Working Through an Antibody's Interface with a CDGSH Iron-Sulfur Protein

The target is a putative CDGSH iron sulfur domain-containing protein from Deuterostomia; the sequence may be one domain of it. CDGSH domains typically hold an iron-sulfur cluster through three cysteines and a histidine. The binder is an antibody Fv, with heavy-chain residues marked H: and light-chain residues marked L:, numbered sequentially along each chain. Every structure and binding outcome below is computed, not measured, and however plausible it looks, it remains a prediction.

Target sequence: MKICGSGKVNHKIDKHEAKVVTKIDIEDLGDVTAFCRCWQSAKFPLCDGTHNKHNKDCGDNVGPLLMNRRTDTS

Starting binder: VH: EVQLVESGGGLVQPGGSLRLSCAASGFTSSFNYAHWVRQAPGKGLEWVASIFLYRGDTSYADSVKGRFTISADTSKNTAYLQMNSLRAEDTAVYYCARSDLILPNDYYEDFIQYWGQGTLVTVSS VL: DIQMTQSPSSLSASVGDRVTITCRASQSIDNRLAWYQQKPGKAPKLLIYSASNLQSGVPSRFSGSRSGTDFTLTISSLQPEDFATYYCQQHYSLIWTFGQGTKVEIK

The predicted pose of the binder on its target:
């Protein structure tokens, strides 16, 4: 299936919604969290690696958003 | 420590229904999966169904699709398997299983880290 | 569905032997394969994930490797507690499949 150059960013996530908004409580995050930026993850909003296939198929360079919990080191 | 306790197994006639429950404790993340895996007497493991507890996305083995429904009540930390139109070949020990997602690289992977003790379902006339 | 073909179905071995179990995937699954150990009357236990990563608390005599679609579980020196049935499982797709299992027996 080719979606390259279609003009859309979100091809499959919650298409019945007028706008897809995901809310995450900071308390639910571990020390490192990887969020999907390709809009194709089966584990949305978490990254499942589908961006690698997208990049290969489309010649793109999408990666996850990594969130790190900083800890004090004194 | 993570603990999983299955219940609801028993003897049922073909065409009947049964609901399995799996109570969980000890999880600290909301990003995890619940699974059911079954094992017929003297046979290997067969994956049945999974649910991503955060979004409620489900997946099913072809052998049970349309007959079984996996669900969860996250406020009770409990997963369920509703089994309808049961057949003799559904006879098995049903294991509840859970996955915490891990991040070995720049994306999450899931696999079963935690297993319950199993509950026996026998489908026989 | 991705079929996992496991071999052998059973083997007999002595304490101290090196044991090798193979699992072949019917298509590429990258490194997304897990190995489980199951003793009679017990639930399975995770040994290896992502083909070669040892789960916490699992003895270092267990190792996993990959060559293309062929995956191998190795026990470098079999111990009495290792007599069990071993299963591979692909965790690549949303539809999970297990190999049929390998029973490791005492000889």

The site is mostly loops, with some strand. Target Lys43 brings positive charge, target Asp14 brings negative charge, and target Ile24, Pro45 and Leu46 offer greasy surface. In the starting binder, H:Arg55 forms a salt bridge with target Asp14, H:Asp110 forms one with target Lys43, and H:Tyr107 rests on target Cys47, Asp48 and Gly49. This binder is the first current lead.

Step 1. How would predicted binding to the target shift if the current lead took on the mutation H:Leu101→Ala, in CDR-H3?

Result: It would probably weaken. H:Leu101 lies against target Lys43 in the lead. The model doesn't place H:Ala101 reliably, so its contacts can't be read, but the smaller side chain probably covers less of the lysine. The lead is unchanged.

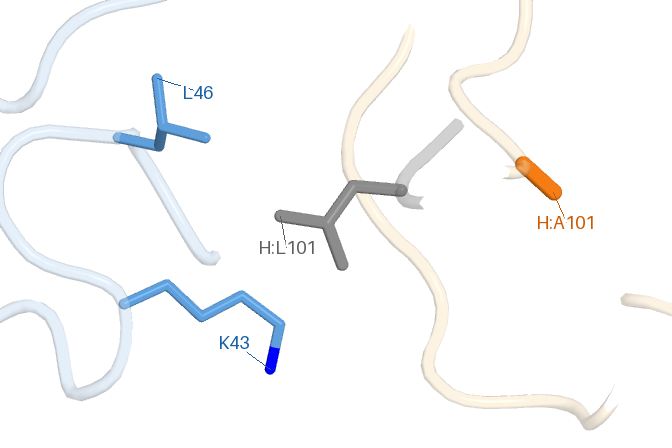
H:Leu101→Ala laid onto the earlier pose, with the old side chain gray, the new one orange, and target Lys43 and Leu46 blue. Each close-up shows one of several predicted models, with close polar atoms joined by dashes; a bond that most other predictions lack is treated as absent in the text.

Step 2. Had the binder carried the mutation H:Phe52→Tyr, in CDR-H2, would it be predicted to hold the target more firmly?

Result: Yes, far more firmly. H:Phe52 only packs against target Lys43; H:Tyr52 keeps that packing and adds a side-chain hydrogen bond to the lysine's backbone. The added hydroxyl likely helps by supplying polarity without giving up the ring. Nearby, H:Phe31 gains a backbone hydrogen bond to target Lys43, while H:Arg55 loses its bond to the backbone of target Phe44. H:Tyr52 is carried forward in the new lead.

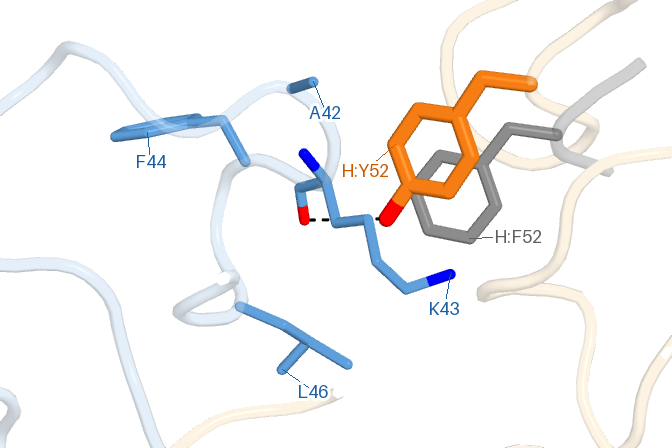
H:Phe52→Tyr beside target Ala42, Lys43, Phe44 and Leu46.

Step 3. After the mutation H:Leu101→Phe, is the binder predicted to bind the target more or less avidly?

Result: Much less avidly, it seems. H:Leu101 now packs on target Leu46, whereas H:Phe101 only grazes target Lys43. H:Phe31 also loses its backbone hydrogen bond to that lysine. The larger ring probably fits poorly here. The lead stays.

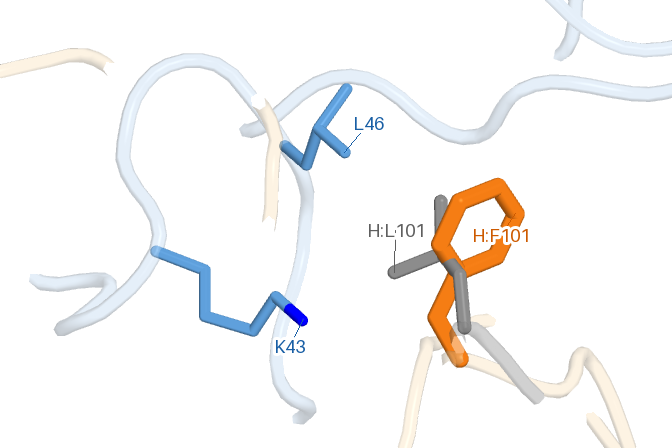
H:Leu101→Phe beside target Lys43 and Leu46.

Step 4. Would the binder be predicted to bind better or worse after H:Asp110→Trp, also in CDR-H3?

Result: Much worse, apparently. H:Asp110 makes only slight contact with target Lys43 in this lead, and H:Trp110 packs on both target Lys43 and Leu46. Yet H:Tyr33 loses its hydrogen bond to the backbone of target Ala42, and H:Leu101 loses its packing on target Leu46. Removing a negative charge near a lysine may also cost something. The lead stays.

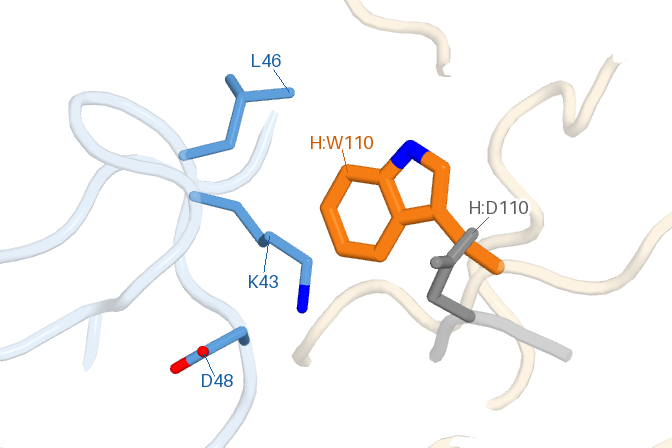
H:Asp110→Trp beside target Lys43, Leu46 and Asp48.

Step 5. How would predicted binding shift with H:Ile102→Thr, in CDR-H3?

Result: It would probably strengthen. Neither H:Ile102 nor H:Thr102 holds a steady contact with the target, so the contacts don't explain the gain. H:Thr102 joins H:Tyr52 in the new lead.

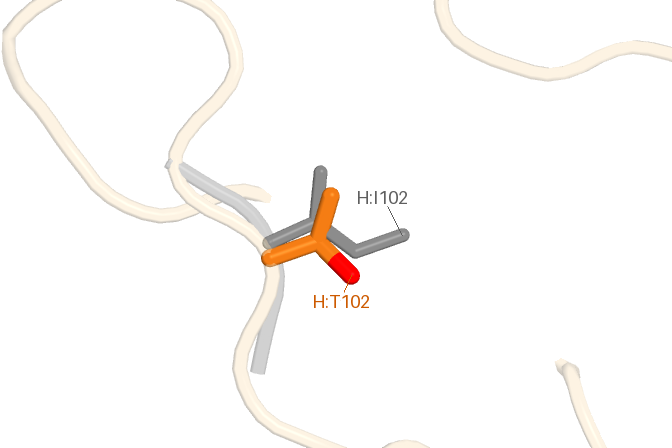
H:Ile102→Thr, with no target residue close enough to be drawn.

Step 6. Had this new lead taken on H:Leu101→Phe, would it be predicted to hold the target more firmly?

Result: No, far less firmly. H:Leu101 touches target Lys43 and Leu46 only lightly, and H:Phe101 keeps no steady contact at all. H:Asp110 also stops packing on target Lys43. As before, the bulkier ring seems poorly accommodated. The lead stays.

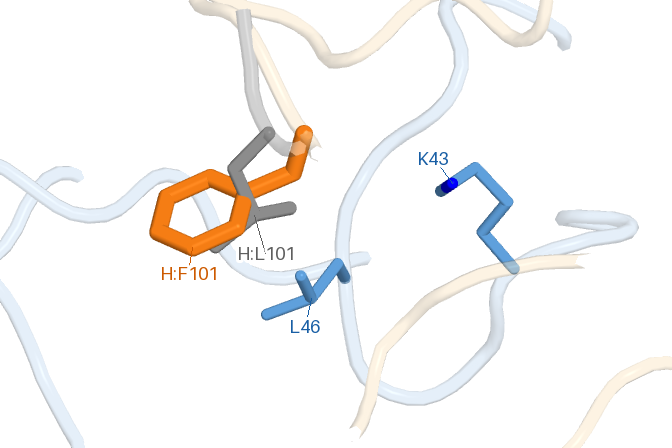
H:Leu101→Phe, in the background with H:Thr102, beside target Lys43 and Leu46.

Step 7. After H:Tyr107→Thr, in CDR-H3, is the binder predicted to bind more or less avidly?

Result: Much less avidly, it seems. H:Tyr107 covers target Cys47, Asp48 and Gly49. The placement of H:Thr107 is too uncertain to read, but a small side chain without a ring probably can't cover the same surface. The lead stays.

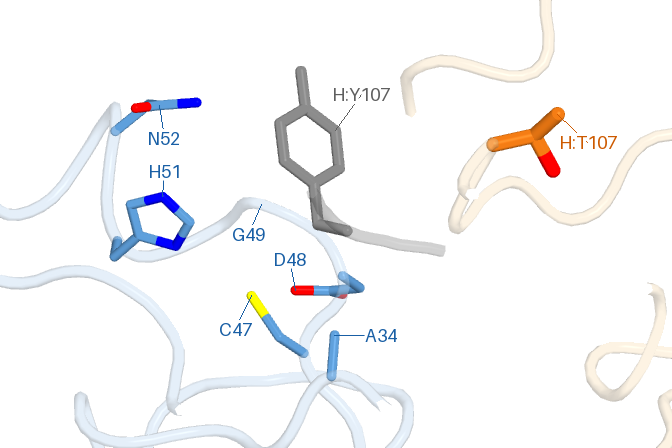
H:Tyr107→Thr laid onto the earlier pose, beside target Ala34, Cys47, Asp48, Gly49, His51 and Asn52.

Step 8. Would predicted binding be better or worse after H:Glu109→Gln, in CDR-H3?

Result: Worse, apparently. The mutation removes a negative charge, but neither side chain has a steady contact with the target, so the contacts leave the loss unexplained. The lead stays.

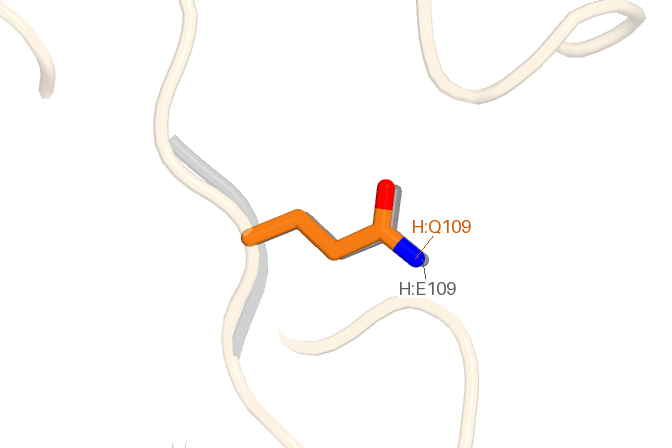
H:Glu109→Gln, with no target residue close enough to be drawn.

Step 9. How would predicted binding shift if three mutations came together: H:Phe31→Gln in CDR-H1, with H:Tyr52→Met and H:Arg55→Asn in CDR-H2?

Result: It would likely weaken a great deal. In the lead, H:Phe31 packs on target Ile24, Pro45 and Leu46, H:Tyr52 bonds to the backbone of target Lys43, and H:Arg55 pairs with target Asp14. None of the replacements is placed dependably. Uncharged asparagine can't keep the salt bridge, which may contribute, but the three effects can't be separated. The lead stays.

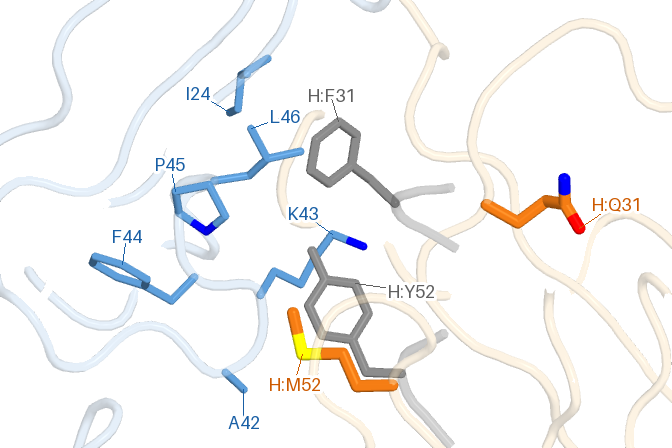
H:Phe31→Gln and H:Tyr52→Met laid onto the earlier pose, beside target Ile24, Ala42, Lys43, Phe44, Pro45 and Leu46.

Step 10. Had the binder carried L:Trp96→Pro, in CDR-L3, would it be predicted to hold on more firmly?

Result: No, far less firmly. Neither residue steadily touches the target, but H:Tyr33 and H:Asp110 both lose their packing on target Lys43. L:Trp96 may therefore support the interface indirectly. The lead stays.

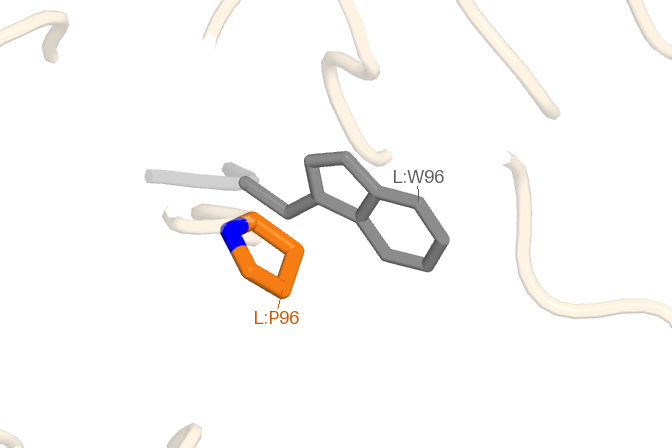
L:Trp96→Pro, with no target residue close enough to be drawn.

Step 11. After H:Leu101→Phe, H:Pro104→Ile and H:Glu109→Gln together, all in CDR-H3, is the binder predicted to bind more or less avidly?

Result: Less avidly, it seems. Here H:Phe101 does pack on target Leu46, where H:Leu101 made only light contact. Positions 104 and 109 have no steady target contact before or after. The improved packing doesn't account for the loss, and the mutations can't be untangled from this step alone. The lead stays.

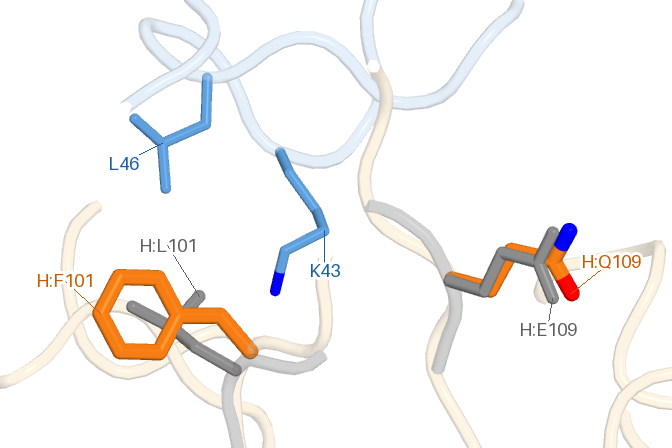
H:Leu101→Phe and H:Glu109→Gln beside target Lys43 and Leu46.

Step 12. Would predicted binding be better or worse after H:Tyr107→Val?

Result: Much worse, apparently. The tyrosine's packing on target Cys47, Asp48 and Gly49 is again at stake, and H:Val107 has no dependable placement. Valine is greasy but small and lacks a ring, so it probably covers too little. The lead stays.

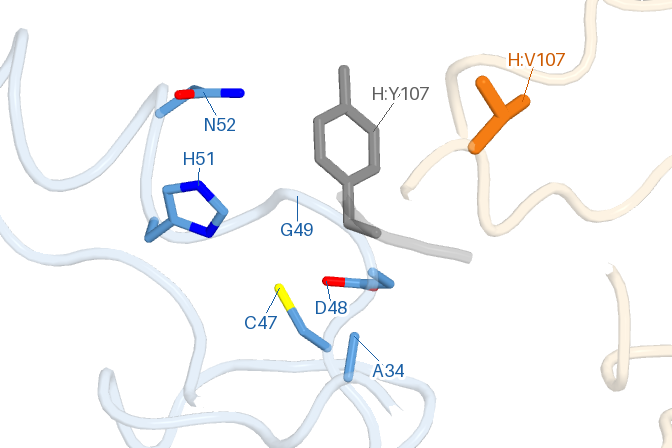
H:Tyr107→Val laid onto the earlier pose, beside target Ala34, Cys47, Asp48, Gly49, His51 and Asn52.

Step 13. How would predicted binding shift with H:Phe31→Leu and H:Tyr33→Leu in CDR-H1, plus H:Tyr108→Ala in CDR-H3?

Result: It would likely weaken a great deal. H:Leu31 keeps only target Ile24, H:Leu33 keeps its packing on target Lys43 but not the hydrogen bond to the backbone of target Ala42, and H:Ala108 loses the side-chain bond to the backbone of target Ala34. H:Tyr52 and H:Tyr54 gain hydrogen bonds, evidently without compensating. Losing three aromatic rings probably hurts, though no single mutation can be blamed. The lead stays.

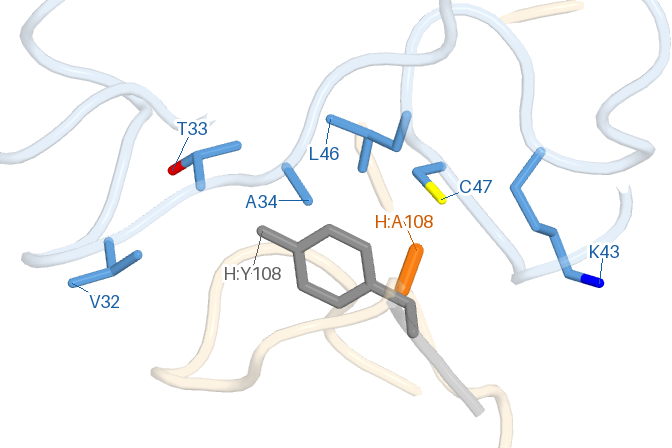
H:Tyr108→Ala beside target Val32, Thr33, Ala34, Lys43, Leu46 and Cys47.

Step 14. Had the binder carried H:Phe31→Val, H:Tyr54→Arg in CDR-H2 and L:Leu94→Asp in CDR-L3, would it be predicted to hold more firmly?

Result: No, far less firmly. The lead packs H:Phe31 on target Ile24, Pro45 and Leu46, H:Tyr54 on target Pro45, and L:Leu94 on target Ala42. None of the new side chains is placed reliably. Putting charge where residues pack on greasy surface is probably unfavorable, but the shares can't be divided. The lead stays.

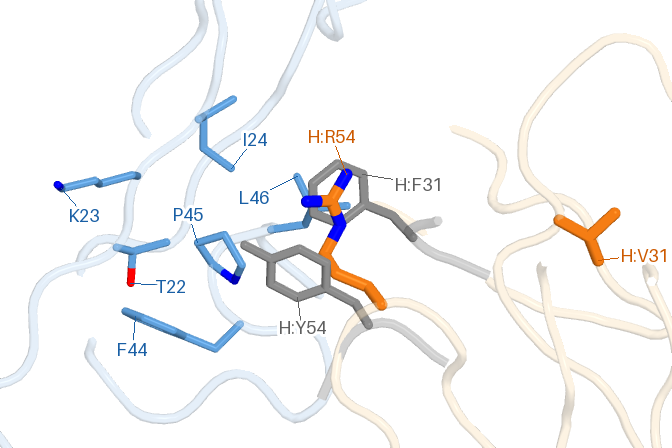
H:Tyr54→Arg and H:Phe31→Val beside target Thr22, Lys23, Ile24, Phe44, Pro45 and Leu46.

Step 15. After H:Leu101→Phe, H:Pro104→Ile and L:Asn53→Arg, the last in CDR-L2, is the binder predicted to bind more or less avidly?

Result: More avidly, it seems. H:Phe101 packs on target Lys43 and Leu46, which H:Leu101 only brushed, and H:Tyr52 gains a hydrogen bond to the backbone of target Phe44. In exchange, H:Phe31 loses its backbone bond to target Lys43, and H:Tyr33 its bond to the backbone of target Ala42. H:Ile104 and L:Arg53 make no steady target contact, so their part is unclear. All three mutations enter the lead.

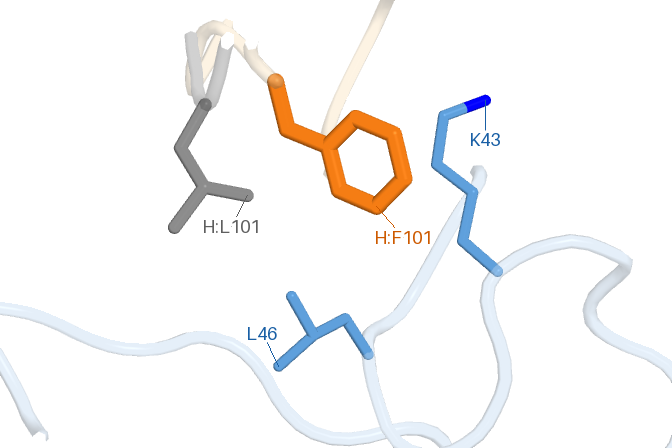
H:Leu101→Phe beside target Lys43 and Leu46.

The best design overall is this last lead, carrying H:Tyr52, H:Phe101, H:Thr102, H:Ile104 and L:Arg53. It is predicted to bind far better than the starting binder, and its interface is modelled with confidence.

Final binder: VH: EVQLVESGGGLVQPGGSLRLSCAASGFTSSFNYAHWVRQAPGKGLEWVASIYLYRGDTSYADSVKGRFTISADTSKNTAYLQMNSLRAEDTAVYYCARSDFTLINDYYEDFIQYWGQGTLVTVSS VL: DIQMTQSPSSLSASVGDRVTITCRASQSIDNRLAWYQQKPGKAPKLLIYSASRLQSGVPSRFSGSRSGTDFTLTISSLQPEDFATYYCQQHYSLIWTFGQGTKVEIK

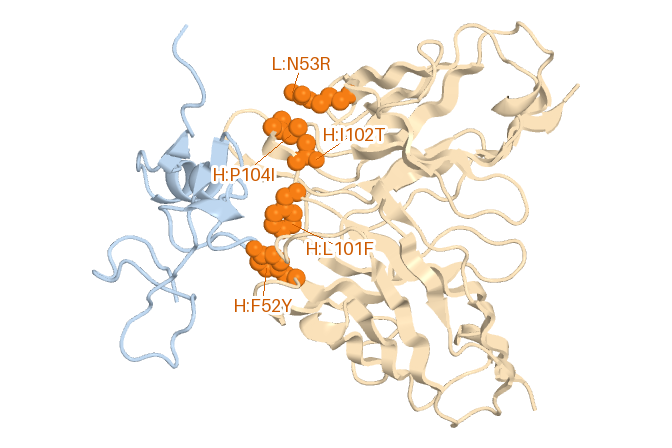
The whole final complex, with the target pale blue, the binder pale orange, and side chains that differ from the start as orange spheres.

What does this target want from a binder? The predictions favor tyrosine at H:52, where a ring and a hydroxyl together serve target Lys43. They favor tyrosine at H:107 over target Cys47, Asp48 and Gly49; the small threonine and valine both do far worse. At H:110, aspartate near target Lys43 is favored over tryptophan.

Other lessons are less certain, because the mutations came in groups. Keeping aromatic residues at H:31, H:33, H:54 and H:108, arginine at H:55 facing target Asp14, and leucine at L:94 looks prudent. Position H:101 depends on its surroundings: alanine does worse, phenylalanine alone does far worse, and phenylalanine is favored only alongside H:Ile104 and L:Arg53, with neither partner's role isolated. Away from direct contact, the predictions favor threonine at H:102, glutamate at H:109 and tryptophan at L:96. Best avoided are small side chains at H:107, proline at L:96, and judging a mutation by its own contacts alone.